# Reading a nanobody interface on a plant peptidyl-tRNA hydrolase

An arginine on a surface helix is the landmark of this site on a green-plant peptidyl-tRNA hydrolase, an enzyme that frees tRNA from unfinished peptides. The binder is a 118-residue nanobody. Every structure and every verdict on binding here comes from computation, with no experiment behind it.

Target sequence: MPSANSGVDEYEELAKKYEDFKMVLVVRNDLKMGKGKIAAQCSHATLGVYKHLLRRGPSILRRWEYCAQVKVVVKAETEADILALQSQARAVGLPTHITIDAGRTQIAPNSRTVMAIVGPAKLVDDVTGHLKLL

Starting nanobody: QVQLQESGGGLVQAGGSLRLSCAASGYEIEDDVTGWYRQAPGKEREFVAAIFKDGRVFYADSVKGRFTISRDNAKNTVYLQMNSLKPEDTAVYYCAAYDEETATTTYWGQGTQVTVSS

The predicted pose of the binder on its target:
């Protein structure tokens, strides 16, 4: 298990301060992806953050799992919006993962499609709470 | 091992300018996101500016038009030119780096103090 070989939990202070955790999936609405593509891209983003937390953040992974792995799906309208949100999330210590699409269907290759953020609901809302639901 | 070393902070009067430098080692600055963040006493750390792998730059609204982020790949160094400084720009400024695609650790410098007096 990746968490067993780390000995470091990068997010332990967040797990001490907060109990209520969620994931937000920020979808590039401007790409006009179909429902199945959105579902797949969100799944990739979720797995990306999950793998990181297994290794480097088991404390907040357990908090989020205790919160039933709550996910909220919101939309952004440009690539620039996604990158700015990522910078804001990283500033407050939240893990992020952006799915890069290989271009097999519907959209241009190497598109940034979905960003996943996991953290305390309060901090995640500070970063993404202004975004509308998909 | 990734290391980031900030320099260039100090005391300056309002309206003045400073240039911060972030010397990076352990990665190539053109391969990751490098950015500037700041934390004033009693406040959360906030985003200031970032330069992405492809050279695109982003700024917080509070600094747009006054601050310019740039990089010199040959020196593996990222800069923040701060003009028209205001007392509310007073903070510890941190350089940070992370991979923009994958969930990875964010690496932080130790910070440099910028103080803007009236």
């Amino acid at each position: 298990m990746p968490s067993a070989n780390s000995g470091v939990d990068e997010y332990e202070e967040l797990a001490k301060k907060y109990e209520d955790f969620k994931m937000v999936l920020v979808v590039r609405n401007d790409l006009k992806m179909g429902k199945g593509k959105i579902a797949a891209q969100c799944s990739h983003a979720t797995l990306g953050v999950y793998k990181h937390l297994l290794r480097r953040g088991p404390s907040i992974l357990r908090r989020w799992e205790y919160c039933a792995q709550v996910k909220v799906v919101v939309k952004a309208e440009t690539e620039a919006d996604i990158l700015a949100l990522q910078s804001q999330a990283r500033a407050v210590g939240l893990p992020t993962h952006i799915t890069i699409d290989a271009g097999r269907t519907q959209i241009a290759p190497n598109s940034r499609t979905v960003m996943a953020i996991v953290g305390p609901a309060k901090l995640v809302d500070d970063v993404t709470g202004h975004l509308k639901l998909l | 091992q990734v290391q980031l070393q900030e320099s260039g902070g100090g005391l300056v009067q309002a309206g003045g300018s400073l240039r911060l430098s972030c010397a990076a080692s352990g990665y190539e600055i053109e391969d990751d996101v490098t950015g500037w963040y700041r934390q004033a006493p009693g406040k959360e750390r906030e985003f200031v500016a970032a330069i992405f792998k492809d050279g695109r730059v982003f700024y917080a609204d509070s600094v747009k038009g006054r601050f310019t982020i740039s990089r010199d790949n040959a020196k593996n160094t990222v800069y923040l030119q701060m003009n028209s400084l205001k007392p509310e720009d007073t903070a510890v400024y941190y350089c940070a780096a992370y991979d923009e695609e994958t969930a990875t650790t964010t690496y932080w410098g130790q910070g440099t103090q910028v103080t803007v007096s009236s």

Numbering runs sequentially along each chain, not by an antibody scheme. At the start, the binder's CDR3 loop lies against target R90 and the strand carrying H97 and I98, while CDR2 and the framework rest on the helix from E79 to A91. All changes are in the binder, and each variant is compared with the baseline, the best design so far.

## Variant 1

Q: What follows from A50R/F58Y/D99E/E100G?

A: The variant ranks far worse, with no reliable pose. Binder A50 and D99 only graze the target, F58 rests on target A80 and L83, and E100 forms a salt bridge with target R112. Glycine cannot make that bridge, and arginine adds bulk near target S87, but neither can be singled out.

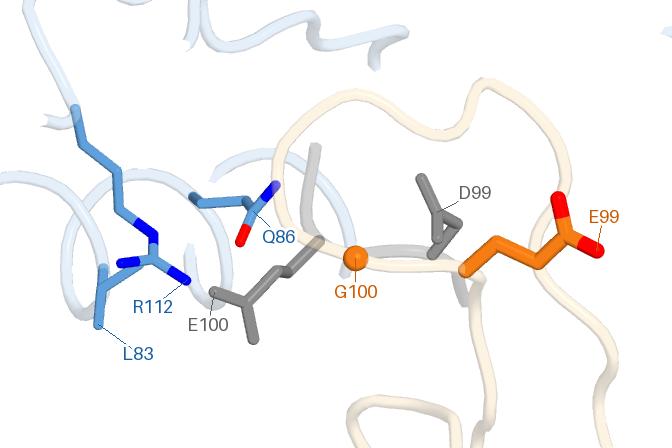
E100G and D99E on the baseline pose near target L83, Q86 and R112, with old side chains gray, new ones orange and target residues blue. The close-ups each come from a single predicted structure, whose polar contacts are dashed; the description keeps to bonds found in a majority of the models.

## Variant 2

Q: How does F58M/Y98T fare?

A: It scores far below the baseline, and no convincing complex forms. Both changes remove aromatic rings from the target helix. Binder Y98 lies against target Q86 and R90 and hydrogen-bonds to S87, a reach that threonine probably cannot match.

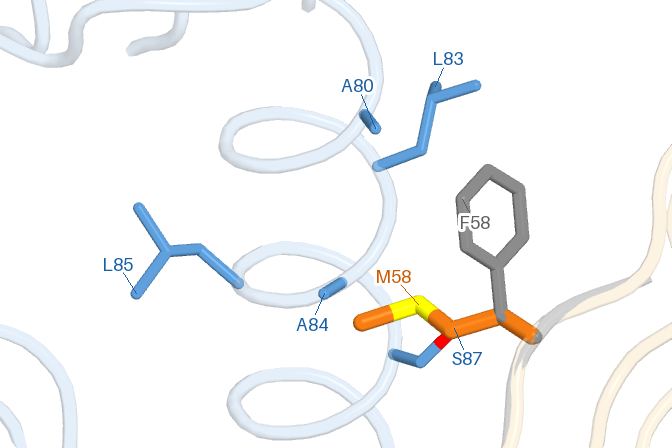
F58M on the baseline pose near target A80, L83 and A84.

## Variant 3

Q: What does F58L/E101R do?

A: The modelled interface deteriorates sharply, leaving the pose uncertain. Leucine keeps position 58 hydrophobic but reshapes it. Binder E101 pairs backbones with target I98 and touches target I100, and arginine reverses its charge. Either change could be responsible.

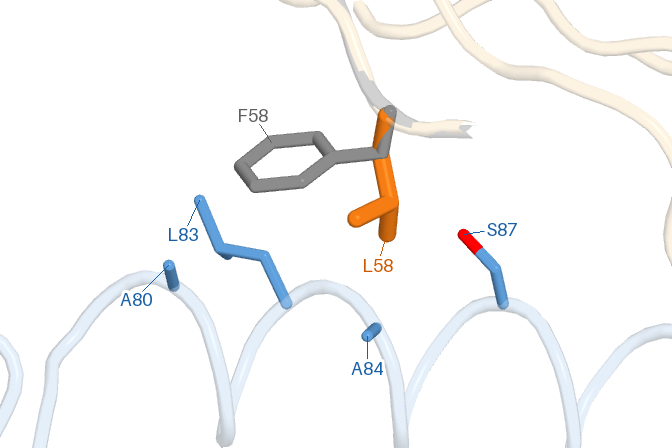
F58L on the baseline pose near target A80, L83 and A84.

## Variant 4

Q: Where does F52R/T105D rank?

A: It ranks far worse and finds no dependable placement. Binder F52 covers the hydrophobic target L83, an unlikely partner for a charge. Binder T105 hydrogen-bonds to target E10, which might repel an aspartate.

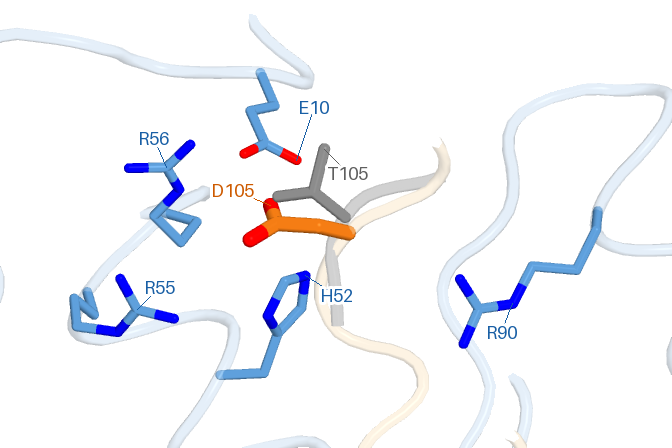
T105D on the baseline pose near target E10, H52 and R90.

## Variant 5

Q: What comes of D99R/A103P/T104V/T105I, all in CDR3?

A: The score falls far below the baseline, with no trustworthy pose. The backbone of binder A103 bonds to target H52 and H97, and that of T104 to target R90. Isoleucine lacks the hydroxyl that T105 offers target E10, and R99 brings positive charge near R90. These effects cannot be separated.

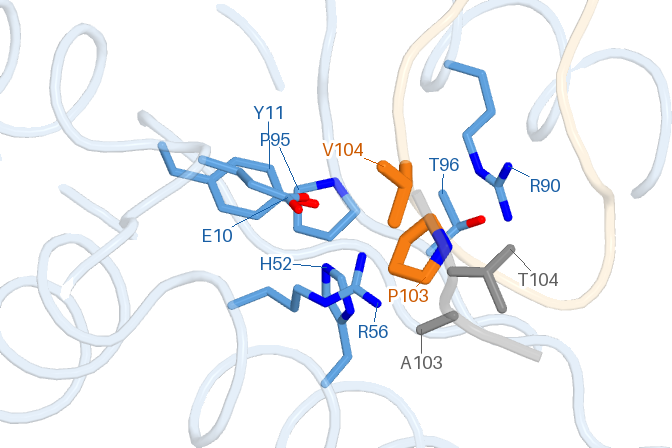
A103P and T104V near target Y11, H52, R90 and P95.

## Variant 6

Q: How does F58E/T105I compare?

A: It ranks far worse, and its position on the target is unresolved. Glutamate places a charge where binder F58 covers nonpolar target A80 and L83, while isoleucine removes the hydroxyl facing target E10. Both plausibly mismatch their surroundings.

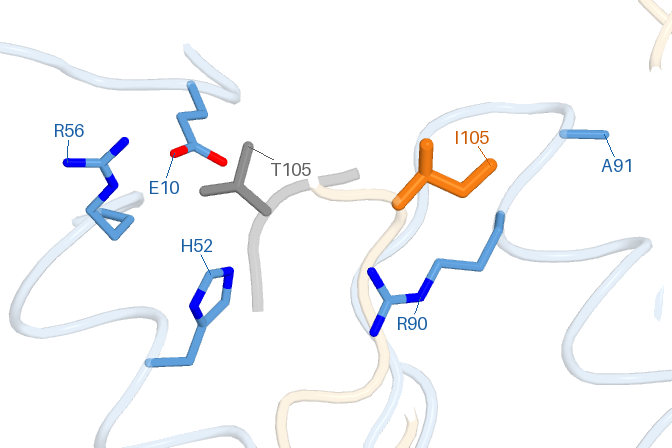
T105I on the baseline pose near target E10, R56 and R90.

## Variant 7

Q: What happens with Y98T/E100I/E101H/A103T?

A: The modelled interface deteriorates greatly, and no firm pose emerges. The binder gives up the ring lying on target R90 and the acid paired with target R112. It also alters E101 and A103, which hold CDR3 against target I98 and H97, so several anchors are disturbed together.

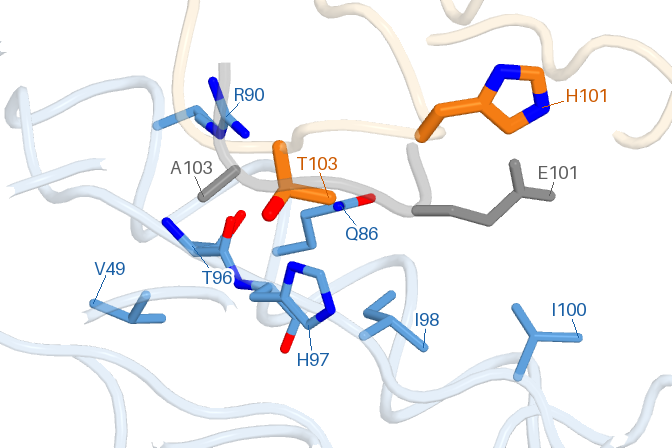
A103T and E101H on the baseline pose near target H97, I98 and I100.

## Variant 8

Q: What is the result of A103H/T106I?

A: This pair scores far below the baseline, without a credible pose. Binder A103 nestles against target H52 and H97, where histidine may be too large. Isoleucine cannot reproduce the side-chain hydrogen bond from binder T106 to target R90.

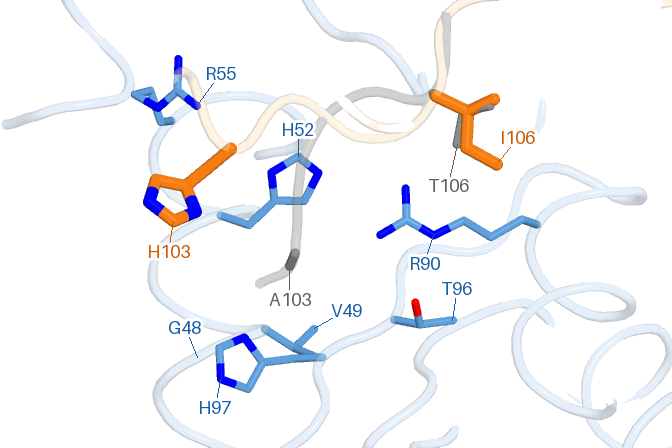
A103H and T106I on the baseline pose near target H52, R90 and H97.

## Variant 9

Q: How does F58N/E100G/A103P/T106A turn out?

A: It ranks far worse and fails to settle on the target. Asparagine is polar for the patch at target A80 and L83, and the side chains bonding to target R112 and R90 both disappear. With so much altered, this says little about proline at binder position 103.

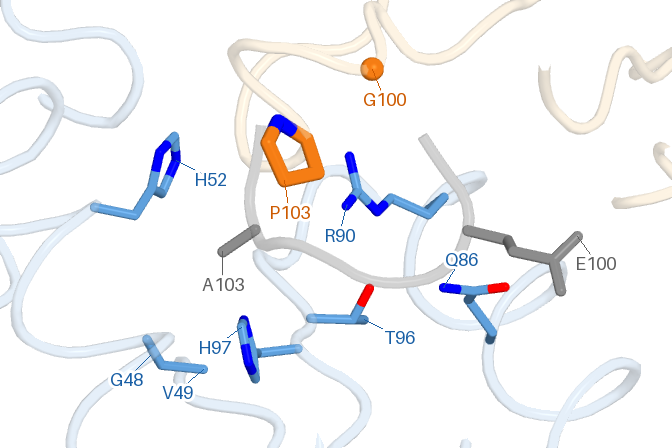
A103P and E100G on the baseline pose near target H52, Q86 and H97.

## Variant 10

Q: What does R56M/D99P/E101R/T104N bring?

A: The score drops far below the baseline, with no reliable pose, so the starting design still stands. Methionine forfeits the salt bridge from binder R56 to target E79. The other changes fall in the CDR3 stretch whose backbone bonds to target I98 and R90, and proline may distort it. The cause remains open.

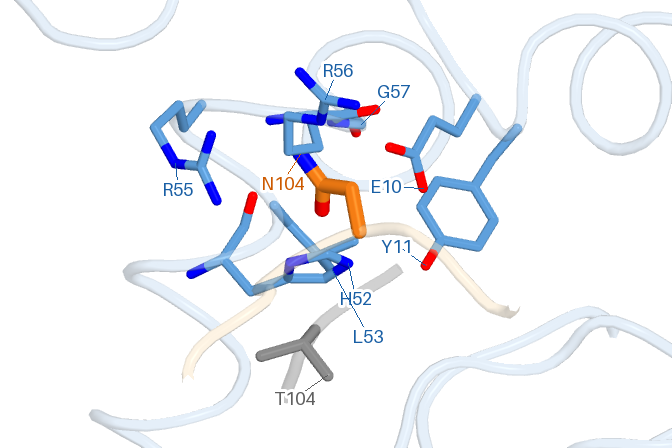
T104N on the baseline pose near target Y11, H52 and R56.

## Variant 11

Q: Where does F58V/Y98F/A103P/T104V land?

A: The modelled interface improves greatly, and this becomes the baseline. Binder V58 keeps target A80 and L83 and adds A84. F98 stays on target Q86 and R90 despite losing the hydrogen bond to S87. P103 trades the bonds to target H52 and H97 for a backbone bond to Y11 and packing on V49, H52 and P95, while V104 keeps its backbone bond to R90.

Elsewhere, binder F47 reaches target A84, and D54 pairs with target R112, though it also nears the like-charged E79. Binder E101 loses its backbone pairing with target I98, and T105 its packing on E10. Better nonpolar fit may explain the gain, but no single change earns the credit. A103P and T104V also appear in variant 5, so context matters.

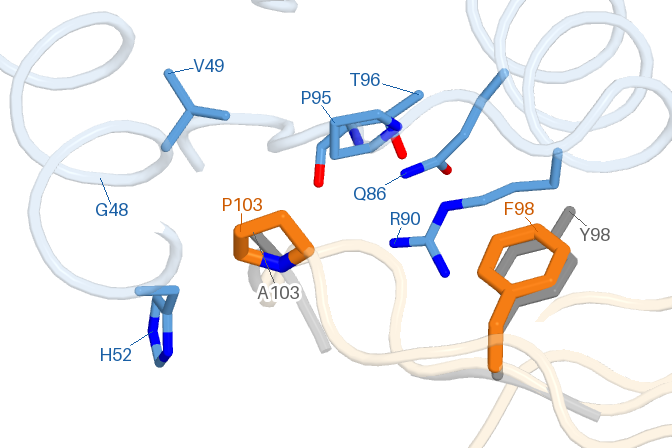
A103P and Y98F near target V49, H52, Q86, R90 and P95.

## Variant 12

Q: What follows from F52Y/P103W?

A: It ranks far worse, with no convincing pose. Tyrosine adds a hydroxyl to the ring resting on target L83. Tryptophan may overfill the space binder P103 occupies by target V49, H52 and P95, which would agree with the histidine result.

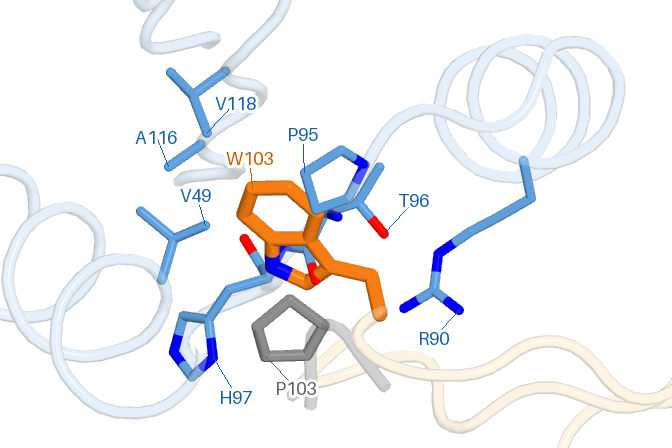
P103W on the baseline pose near target V49, P95 and H97.

## Variant 13

Q: How does R56I/E101S fare?

A: It scores above the baseline and replaces it. Binder I56 gives up the salt bridge to target E79 but packs against E79 and L83, so that bridge appears dispensable. S101 keeps the backbone bond to target H97 while losing contact with target I100, and binder T105 regains its packing on E10. The contacts do not clearly explain the gain.

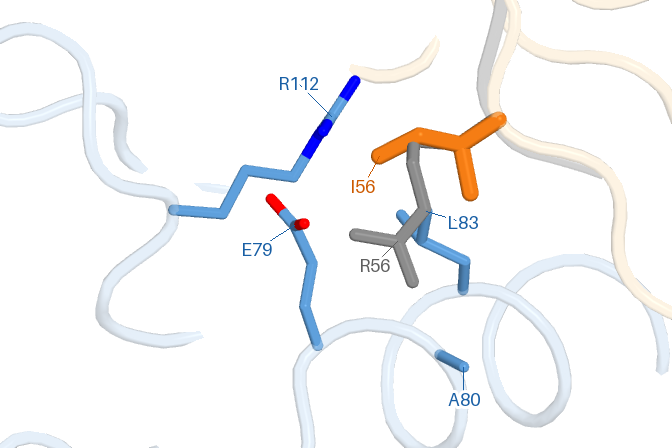
R56I near target E79, A80, L83 and R112.

## Variant 14

Q: What does T34N/P103G do?

A: The modelled interface improves, and both changes are carried forward. Binder position 34, in CDR1, has no lasting target contact before or after. G103 gives up proline's packing and its bond to target Y11, and its backbone bonds to R90 instead.

Its neighbours rearrange too: binder S101 bonds to the backbone of target I98, the T102 backbone switches from target R90 to H52, and the V104 backbone picks up Y11. Glycine's flexibility may allow this network, although an indirect effect of N34 cannot be excluded.

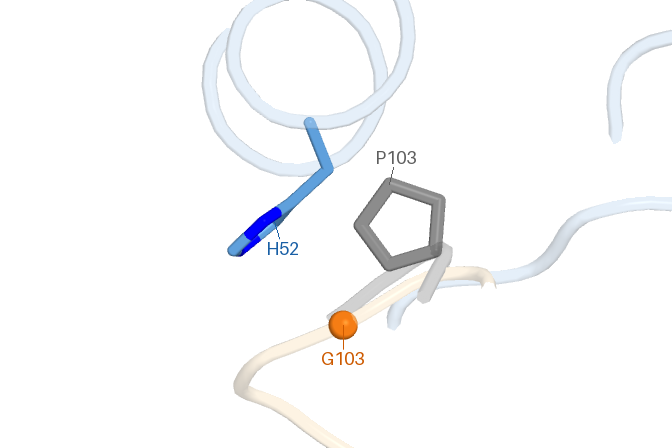
P103G near target H52, with the old binder laid onto the new pose.

## Variant 15

Q: How does F98L/T106S compare?

A: It ranks far worse. Binder L98 keeps target R90 but loses Q86, and S106 only brushes R90, where threonine made a hydrogen bond. Binder E100 also loses its backbone bonds to target Q86 and I98, and S101 its bond to I98. Trimming these side chains seems to loosen the whole loop.

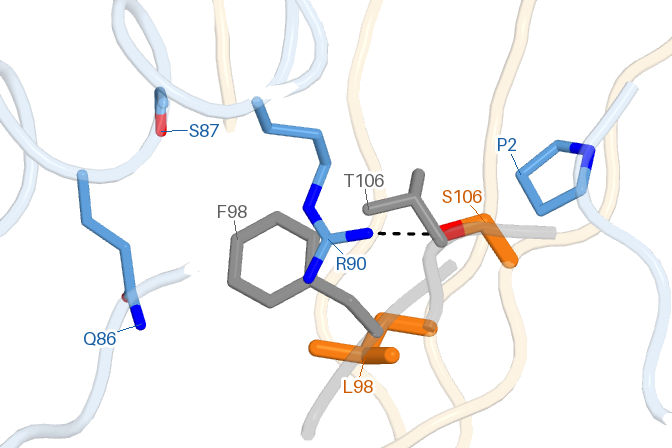
F98L and T106S near target Q86, S87 and R90.

## Variant 16

Q: What comes of I56V/V58I/D99T/S101G?

A: The variant scores far below the baseline. Binder V56 and I58 keep the same partners, and T99 even gains a backbone bond to target R90. However, G101 lacks serine's bond to target I98, binder F47 leaves target A84 and Q88, and E100 loses its backbone bond to Q86. Small shifts in shape may have spread across the interface.

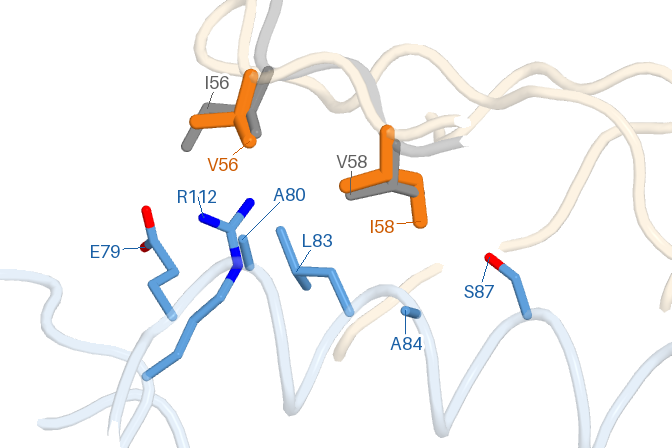
V58I and I56V near target A80, L83 and A84.

## Variant 17

Q: What is the result of G103P/T105P?

A: It ranks worse, and the baseline stays. Binder P103 recovers its bond to target Y11 and packing on H52, L53 and P95. P105 touches target E10 and Y11 but loses threonine's hydrogen bonds to E10 and R90. Binder Y37 gains contact with target S87 and T102 returns to R90, yet the bonds that S101, T102 and V104 gained in variant 14 vanish. The stiffer loop seems to suit this surface less well.

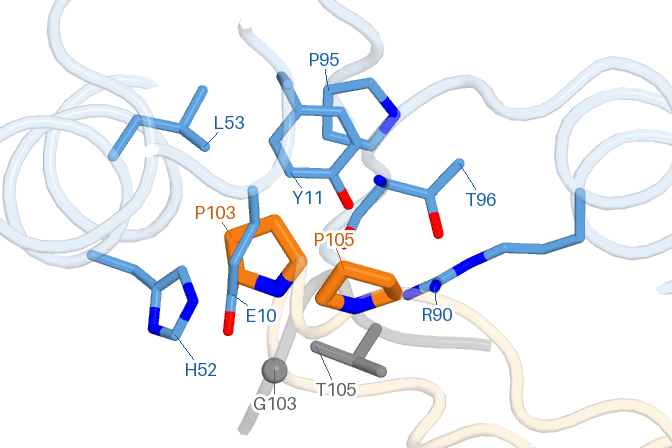
G103P and T105P near target E10, Y11, H52 and R90, with the old binder laid onto the new pose.

## The resulting design

Variant 14 is the best overall, ranking far better than the start with a confidently predicted interface. It carries T34N/R56I/F58V/Y98F/E101S/A103G/T104V.

Final nanobody: QVQLQESGGGLVQAGGSLRLSCAASGYEIEDDVNGWYRQAPGKEREFVAAIFKDGIVVYADSVKGRFTISRDNAKNTVYLQMNSLKPEDTAVYYCAAFDESTGVTTYWGQGTQVTVSS

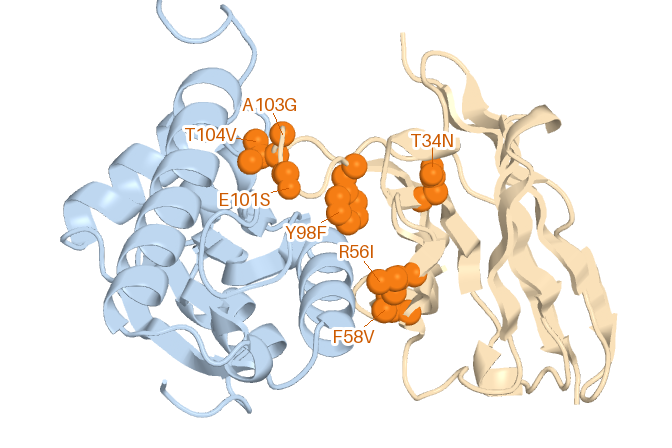
The final complex, with the target pale blue, the binder pale orange and side chains that differ from the start as orange spheres.

## What this target wants

Every variant combines changes, so these preferences are inferences. Around target R90, the predictions favor an aromatic ring at binder position 98, a threonine hydrogen bond from 106 and backbone bonds from 103 to 105. They favor a small, flexible residue at 103, serine at 101 for the backbone of target I98, and threonine at 105 for target E10. Binder V104 supplies nonpolar packing on target H52, L53, R56 and P95.

On the helix face at target A80, L83 and A84, the predictions favor hydrophobic side chains of the right shape: binder F52, I56 and V58, supported by framework F47. Binder Y37, R45 and W108 meet target A91, and the acids D54 and E100 pair with target R112.

The predictions disfavor variants with charged or polar residues over target L83, bulk at binder 103, a nonaromatic residue at 98, or the loss of E100, T105 or T106. Even conservative swaps can lower predicted binding when they disturb the hydrogen bonds along CDR3.